A lone glutamate, lying on a helix among lysines, an arginine and a patch of hydrophobic side chains, was the distinguishing residue of the site. The target was a HAD family hydrolase from Alteromonadales, possibly one domain of it, and the binder was a nanobody. All structures and binding outcomes described here were computed, and none was measured.

Target sequence: MNLALFDFDGTITTHDTYTKFVLSHTTTFRLICGATILTPFILLYKCKLLPSSLLRILITKTAFKGVKVNTLASRAKKYANEYLPTVMRNEMVEKIKAHQKNGDRVIIVSASLSPYLVHWSSNMGVELICSELEEKDGKFTGTYVNGDCSGKRKVVNIKKHVDLSSFENIIAYGDTKEDLEMLALANIKFYRGVKM

Starting nanobody: QVQLQESGGGLVQPGGSLRLSCTASESLSDIRVVGWYRQISGKERELVARIYLSYGDTDYSDSVKGRFTITRDNTKNTVYLQMNSLKRGDTAVYYCNALGERDDQLLDIWGQGTQVTVSS

This is the structural model for those sequences.
């Protein structure tokens, strides 16, 4: 049995799905307040003084803290069912299906958010490790359950989910620096669609 | 172009120690992960130890945990593997691997390997 690990944004998709989800599923008031509060951090990020993972944490908190889970749920499902198919890379979807046909265990490992990504992964019949939003009393707390799922955090979360020694081969697919730690777990690596 | 050169291999008796060095031809600034791998004759190449350069964290295979230590020299482009309490089963060719990115291209660089032989 082999293990196939896939990043989502940029690897399976042609576009960043996190930013579009936040911008289209956040109230105008939160967008304005968030833009005002986060401007210094966005500038630090653009000057390469702030990691993208920290910026995502801040954006997610300003966008969703205190939002009712049920308010977002149906819209997130619609996003997954109607928008995500329009940005899929056909060749990568075919690679996923080929792994499934071969009996490989397929896991998506992504910094993208659980409210929408759970629906896409369920529709594809694949396992999911992602940035999970914490819920309390029917509302989002604005924090992550297991941290922002990028870089080293991908490795930590993968190791909690599976025993890597139980697989004959590990294949990993990624497209950015944030995937390099996950790629290091694999004996067969694909970077931006090219086998290494 | 980044190139890796291993050194420090050789013949050692069981219980002995060796230190392997992996020296890069230029700065490791574009490298995120450095690992030591080994290939025991007749087997697939396997992980021995890994260091994540941005965090300094390390991983070890279960077979070497507590006996081997991977470190980085912060003043040099060098990563070390200290191998203590060596066993006959540690006999292998040891390879250094550097994984990183430069100009939107993956760097997946392997050294040529160094032989470690543990023999009585």
């Amino acid at each position: 049995m082999n293990l196939a690990l896939f990043d989502f944004d940029g690897t399976i998709t042609t576009h960043d799905t996190y930013t579009k989800f936040v911008l289209s599923h956040t109230t105008t008031f939160r967008l304005i307040c968030g833009a005002t509060i986060l401007t210094p951090f966005i500038l630090l990020y653009k000057c390469k003084l702030l990691p993208s993972s920290l910026l995502r944490i801040l954006i997610t908190k300003t966008a969703f803290k205190g939002v009712k889970v049920n308010t977002l749920a149906s819209r997130a499902k619609k996003y997954a069912n109607e928008y995500l198919p329009t940005v899929m890379r056909n060749e990568m979807v075919e690679k996923i299906k080929a792994h499934q046909k071969n009996g490989d265990r397929v896991i998506i490992v992504s910094a993208s958010l659980s409210p929408y990504l759970v629906h896409w992964s369920s529709n594809m019949g694949v396992e999911l490790i992602c940035s999970e939003l914490e819920e309390k009393d029917g509302k989002f707390t604005g924090t992550y359950v297991n941290g922002d799922c990028s870089g080293k955090r991908k490795v930590v979360n993968i190791k909690k989910h599976v025993d890597l020694s139980s697989f004959e081969n590990i294949i990993a697919y990624g497209d950015t620096k944030e995937d390099l730690e996950m790629l290091a777990l694999a004996n067969i690596k694909f970077y931006r669609g090219v086998k290494m | 172009q980044v190139q890796l050169q291993e050194s420090g291999g050789g013949l050692v008796q069981p219980g002995g120690s060796l230190r392997l060095s992996c020296t890069a031809s230029e700065s490791l600034s574009d490298i995120r992960v450095v690992g030591w791998y080994r290939q025991i004759s007749g087997k697939e190449r396997e992980l021995v130890a890994r260091i994540y350069l941005s965090y300094g964290d390390t991983d070890y295979s279960d077979s070497v945990k507590g006996r081997f230590t991977i470190t980085r020299d912060n003043t040099k482009n060098t990563v070390y593997l200290q191998m203590n309490s060596l066993k006959r089963g540690d006999t292998a060719v040891y390879y250094c691997n550097a994984l990183g990115e430069r100009d939107d291209q993956l760097l997946d660089i392997w050294g040529q390997g160094t032989q470690v032989t543990v023999s009585s």

Numbering is sequential along each chain, with no antibody scheme applied. The glutamate, target E181, faced the binder's CDR1 and CDR2. CDR2 also reached target K152 and K159, while CDR3 ran from the hydrophobic L180, L183 and A184 to K189, Y191 and R192. Each step mutated the baseline, the best design up to that point.

## Step 1: positions 32 and 33

The R32->Y + V33->L variant was predicted to lose much of its affinity. In CDR1, R32 had formed a salt bridge with target E181 and a hydrogen bond to the K177 backbone, whereas tyrosine only rested against K177 and L180. Leucine kept valine's contact with target E181 but lost A184. Either ring or longer branch may have fitted poorly against the helix.

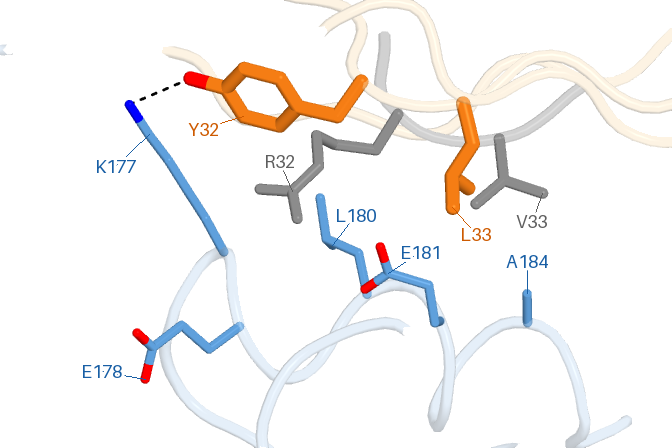
R32->Y + V33->L near target K177, L180, E181 and A184, with old side chains gray, new ones orange and target residues blue. The close-ups each come from a single predicted structure, whose polar contacts are dashed; the description keeps to bonds found in a majority of the models.

## Step 2: positions 32, 100 and 108

The binder was changed by R32->Y + G100->V + D108->N, and severe impairment of binding was predicted. The variant could not be placed reliably on the target. In CDR3, G100 had only grazed target L180, and D108 had paired with K189 through a charge that asparagine lacks. No single mutation could be blamed.

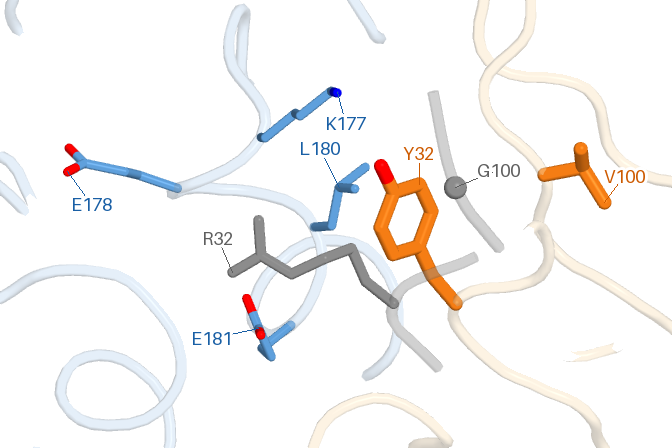
R32->Y and G100->V beside target K177, L180 and E181.

## Step 3: positions 52 and 54

Relative to the baseline, Y52->K + S54->H sharply reduced predicted binding. In CDR2, Y52 had lain against target E181, which S54 scarcely reached. Lysine might seem a natural partner for glutamate, but no dependable complex emerged, perhaps because it also brought positive charge near target K152.

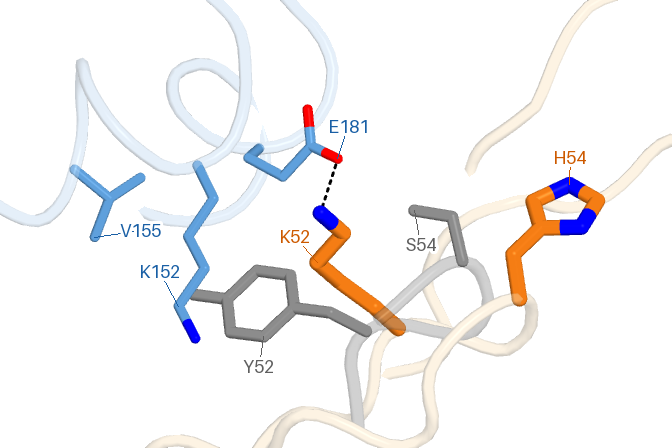
Y52->K + S54->H with target K152, V155 and E181.

## Step 4: positions 57 and 99

As a result of D57->T + L99->F, predicted affinity decreased steeply. Threonine gave up the CDR2 salt bridge to target K152 and found no stable contact. In CDR3, phenylalanine kept leucine's partners, target L180, L183, A184 and K189. The contacts thus pointed toward position 57, although the mutations were not separated.

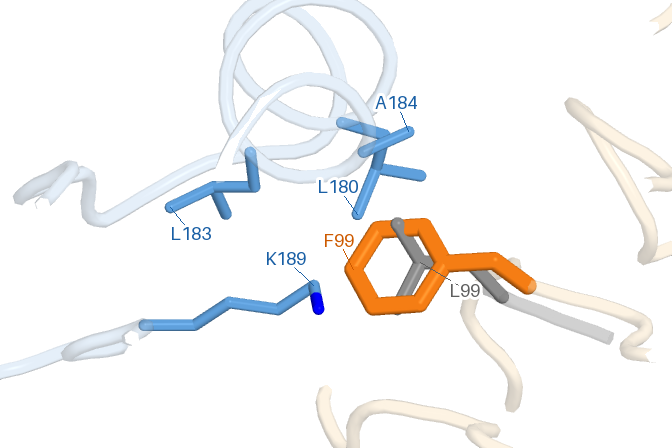
L99->F against target L180, L183, A184 and K189.

## Step 5: positions 99 and 100

The L99->F + G100->L variant was expected to bind about as well as the baseline, and was not adopted. F99 extended its packing to target M196, which binder L106 left for K177 and L180. L100, like glycine, hardly met the target. Phenylalanine therefore seemed tolerable, which strengthened the suspicion of D57->T in the previous step.

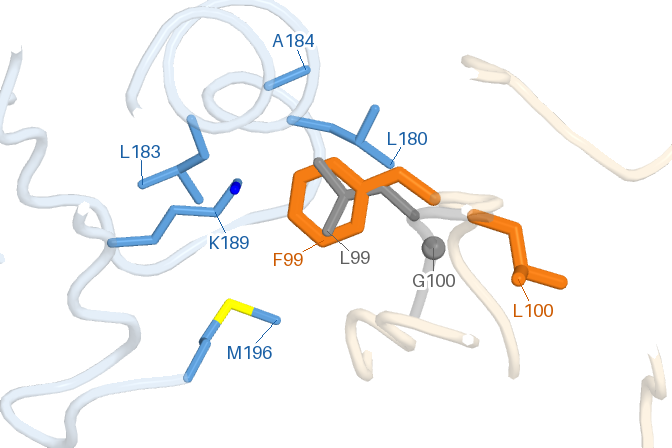
L99->F + G100->L near target L180, L183, A184, K189 and M196.

## Step 6: positions 33 and 57

The V33->L + D57->Y variant was predicted to lose affinity heavily, and its position on the target was uncertain. It enlarged the valine that had fitted against target E181 and A184 and replaced K152's acidic partner with a bulky ring. Crowding or the missing charge could have been responsible.

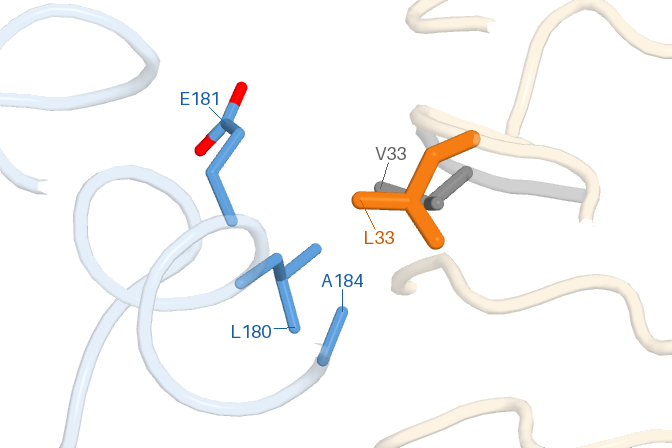
V33->L beside target L180, E181 and A184.

## Step 7: position 59

The single mutation D59->Q brought a large predicted impairment. This CDR2 aspartate had formed a salt bridge with target K159, while the longer, neutral glutamine merely brushed L185. With nothing else mutated, the lost charge pair was the likeliest cause.

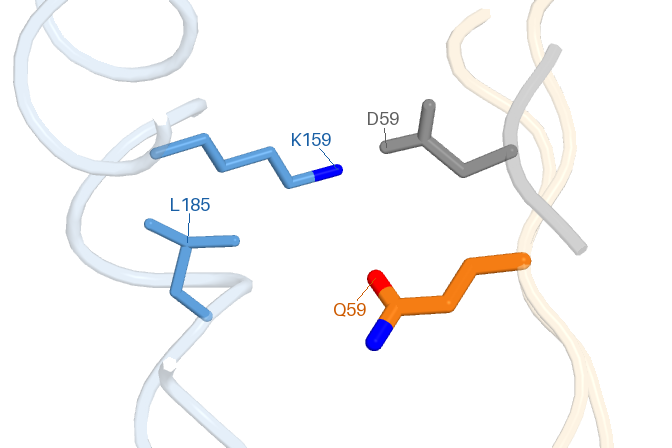
D59->Q with target K159 and L185.

## Step 8: position 52

Y52->M reduced predicted binding relative to the baseline. Methionine still lay against target E181, and binder L99 gained contact with M196, so the contacts alone did not explain the decline. A flexible chain may have filled the space less well than a broad, rigid ring.

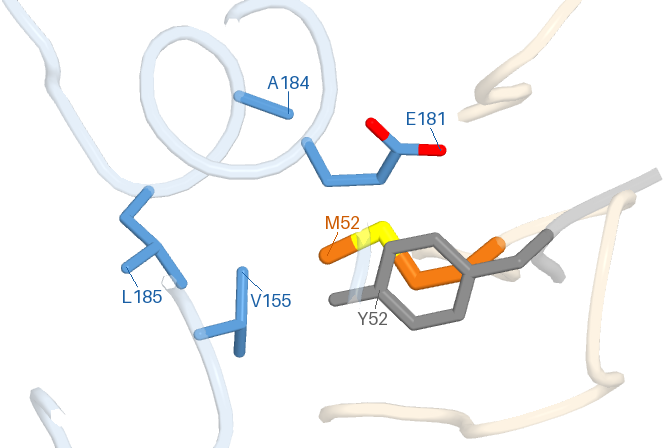
Y52->M among target V155, E181, A184 and L185.

## Step 9: position 52

With Y52->H, computed affinity fell greatly. The model no longer settled on a credible binding arrangement. Histidine is aromatic but smaller and more polar than tyrosine, which suggested that a ring alone was insufficient beside target E181.

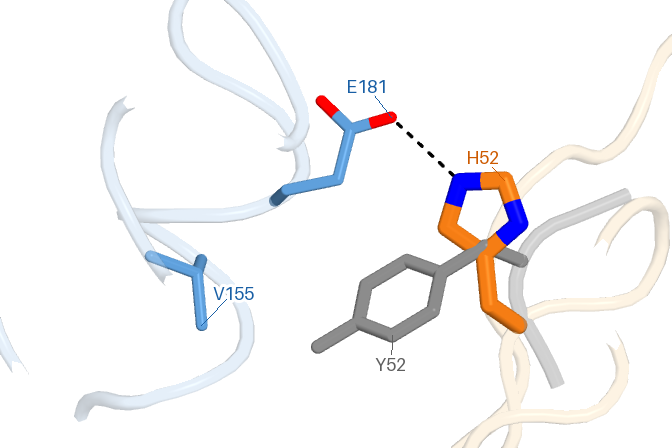
Y52->H near target V155 and E181.

## Step 10: positions 52, 100 and 101

The Y52->L + G100->Y + E101->Y variant was expected to bind far less avidly than the baseline. No trustworthy complex was obtained. Besides removing the ring at 52 and adding bulk at 100, it replaced a CDR3 glutamate that had packed against target K177, hydrogen-bonded to Y191 and paired with R192. Any of these could have mattered.

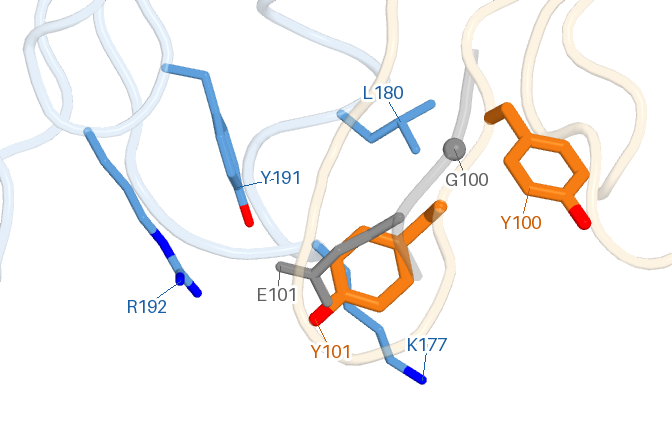
E101->Y and G100->Y with target K177, L180, Y191 and R192.

## Step 11: positions 32, 57 and 104

The R32->A + D57->S + D104->E variant was predicted to gain affinity and became the baseline. Alanine kept only the contact with target L180, and serine touched K152 without a salt bridge. In CDR3, the longer E104 packed and paired with target R192, replacing a hydrogen bond from the binder's backbone. Binder Y55 also gained a hydrogen bond to the K152 backbone and contact with E181.

Credit could not be assigned, but the original salt bridges at 32 and 57 were evidently dispensable in this combination. The earlier losses may therefore have reflected side-chain shape or accompanying mutations as well as charge.

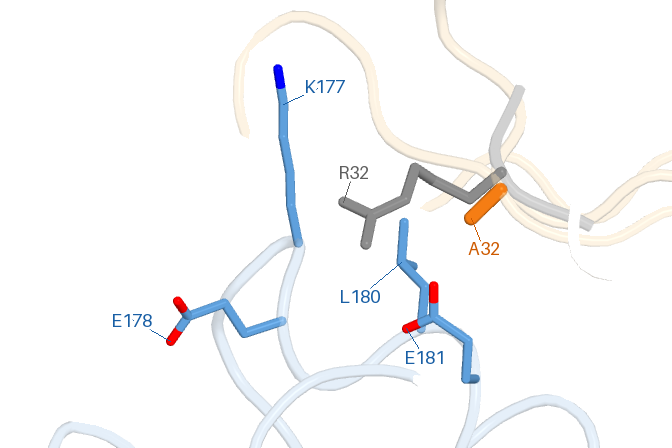
R32->A beside target K177, L180 and E181.

## Step 12: position 59

The new baseline was changed by D59->N, and the predicted consequence was marked impairment. Asparagine, nearly identical to aspartate in shape, made only glancing contact with target K159. Binder Y55 lost its newly gained contacts, and S57 left K152. Together with the glutamine result, this implied that the charge at 59 helped anchor CDR2.

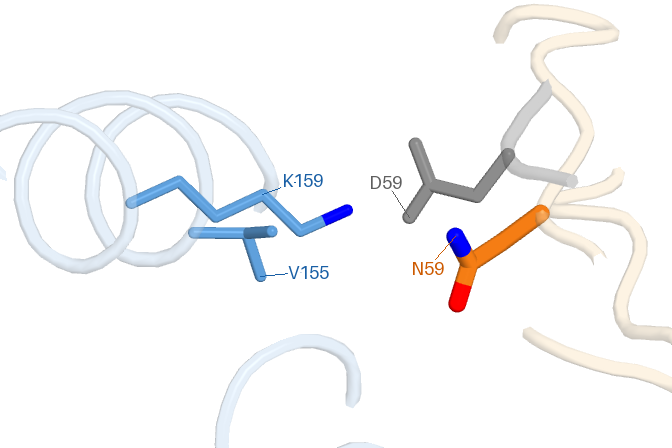
D59->N with target V155 and K159.

## Step 13: positions 55 and 99

Y55->E + L99->R greatly reduced modelled binding. The resulting complex was too uncertain to read. Y55 had engaged target K152 and E181, and L99 had rested on L183, A184 and K189. Arginine plausibly suited that largely hydrophobic patch and its lysine poorly, though the glutamate's share was unknown.

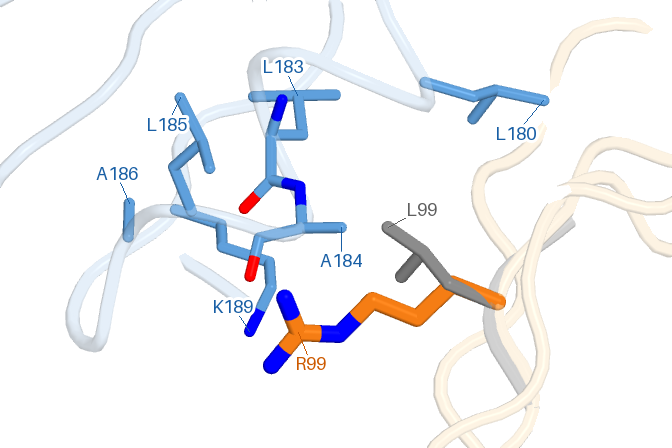
L99->R, overlaid on the earlier design's pose, near target L180, L183, A184 and K189.

## Step 14: positions 57 and 104

As a result of S57->D + E104->W, predicted affinity increased, and both mutations were carried forward. The restored aspartate regained its salt bridge with target K152. Tryptophan gave up the salt bridge with R192 but still packed against it, as a broad aromatic face can against arginine. Either mutation might have supplied the gain.

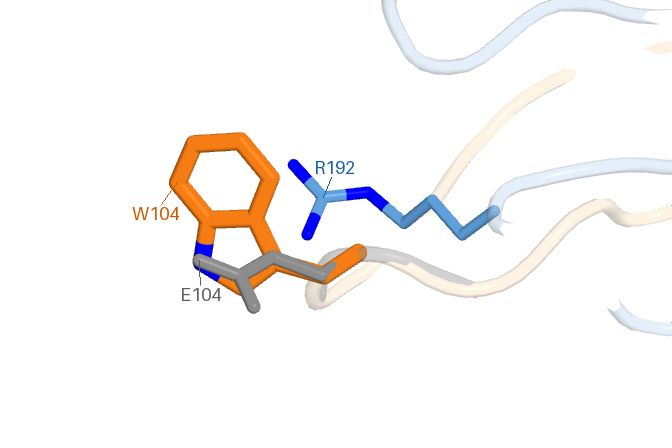
E104->W against target R192.

## Step 15: position 108

The D108->E variant was expected to bind about as avidly as the baseline, which was retained. Glutamate preserved the salt bridge with target K189, whose flexible side chain presumably accommodated the extra length.

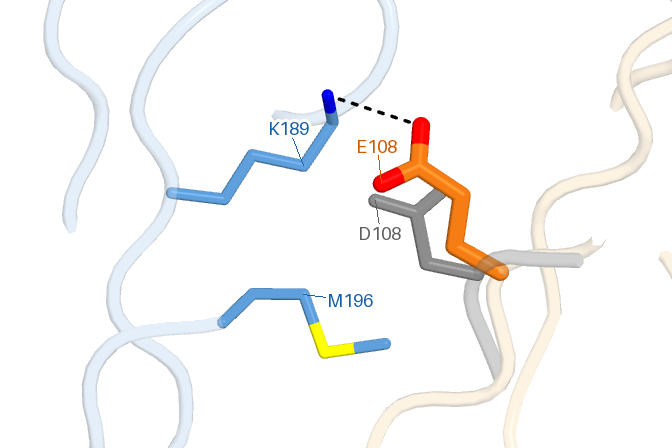
D108->E near target K189 and M196.

## Step 16: position 55

The Y55->D variant was predicted to gain affinity and was adopted. Aspartate exchanged tyrosine's packing and hydrogen bond for a salt bridge with target K152, joining binder D57 at that lysine. This charge pairing apparently outweighed the loss of target K189 contacts by binder L106 and D108. It also cast further suspicion on L99->R in step 13, although glutamate need not behave like aspartate.

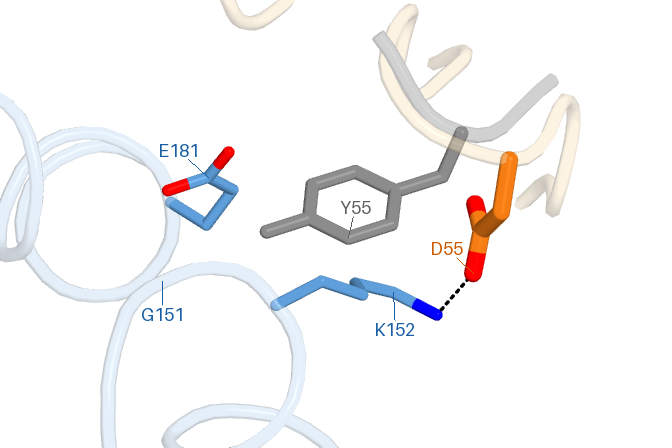
Y55->D with target G151, K152 and E181.

## What the predictions favor

The best design carried R32->A + Y55->D + D104->W. It was predicted to bind far better than the starting nanobody, with a confidently modelled interface.

Final nanobody: QVQLQESGGGLVQPGGSLRLSCTASESLSDIAVVGWYRQISGKERELVARIYLSDGDTDYSDSVKGRFTITRDNTKNTVYLQMNSLKRGDTAVYYCNALGERDWQLLDIWGQGTQVTVSS

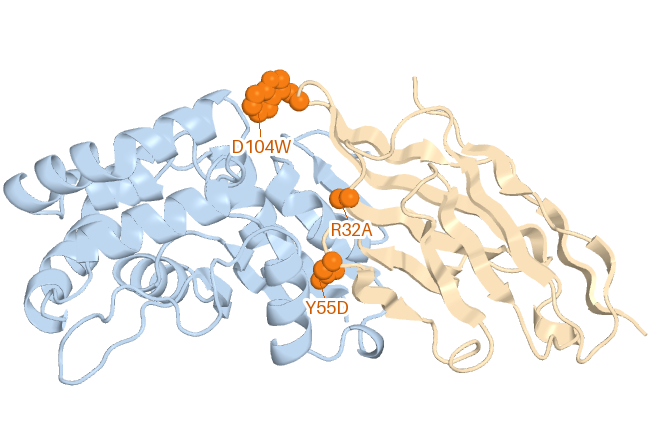
The final complex, with the target pale blue, the binder pale orange and side chains that differ from the start as orange spheres.

The predictions favored an acidic CDR2, with D59 facing target K159 and aspartates at 55 and 57 facing K152. Binder Y52, finally packed against target K152, V155 and E181, was best left as tyrosine. In CDR1, the favored side chains were small: A32 on target L180 and V33 on E181 and A184.

In CDR3, the models favored leucine or phenylalanine at 99, over target L183 and A184. The best design also had E101 paired with target K177 and W104 against R192, though neither was tested alone. Binder R50 on target A184 and L185, and L106 on Y191 and M196, were never varied.

The clearest changes to avoid were neutral amides at 59 and replacements of Y52. Tyrosine at 32, leucine at 33, threonine or tyrosine at 57 and arginine at 99 were also disfavored, but only on the evidence of combined mutations.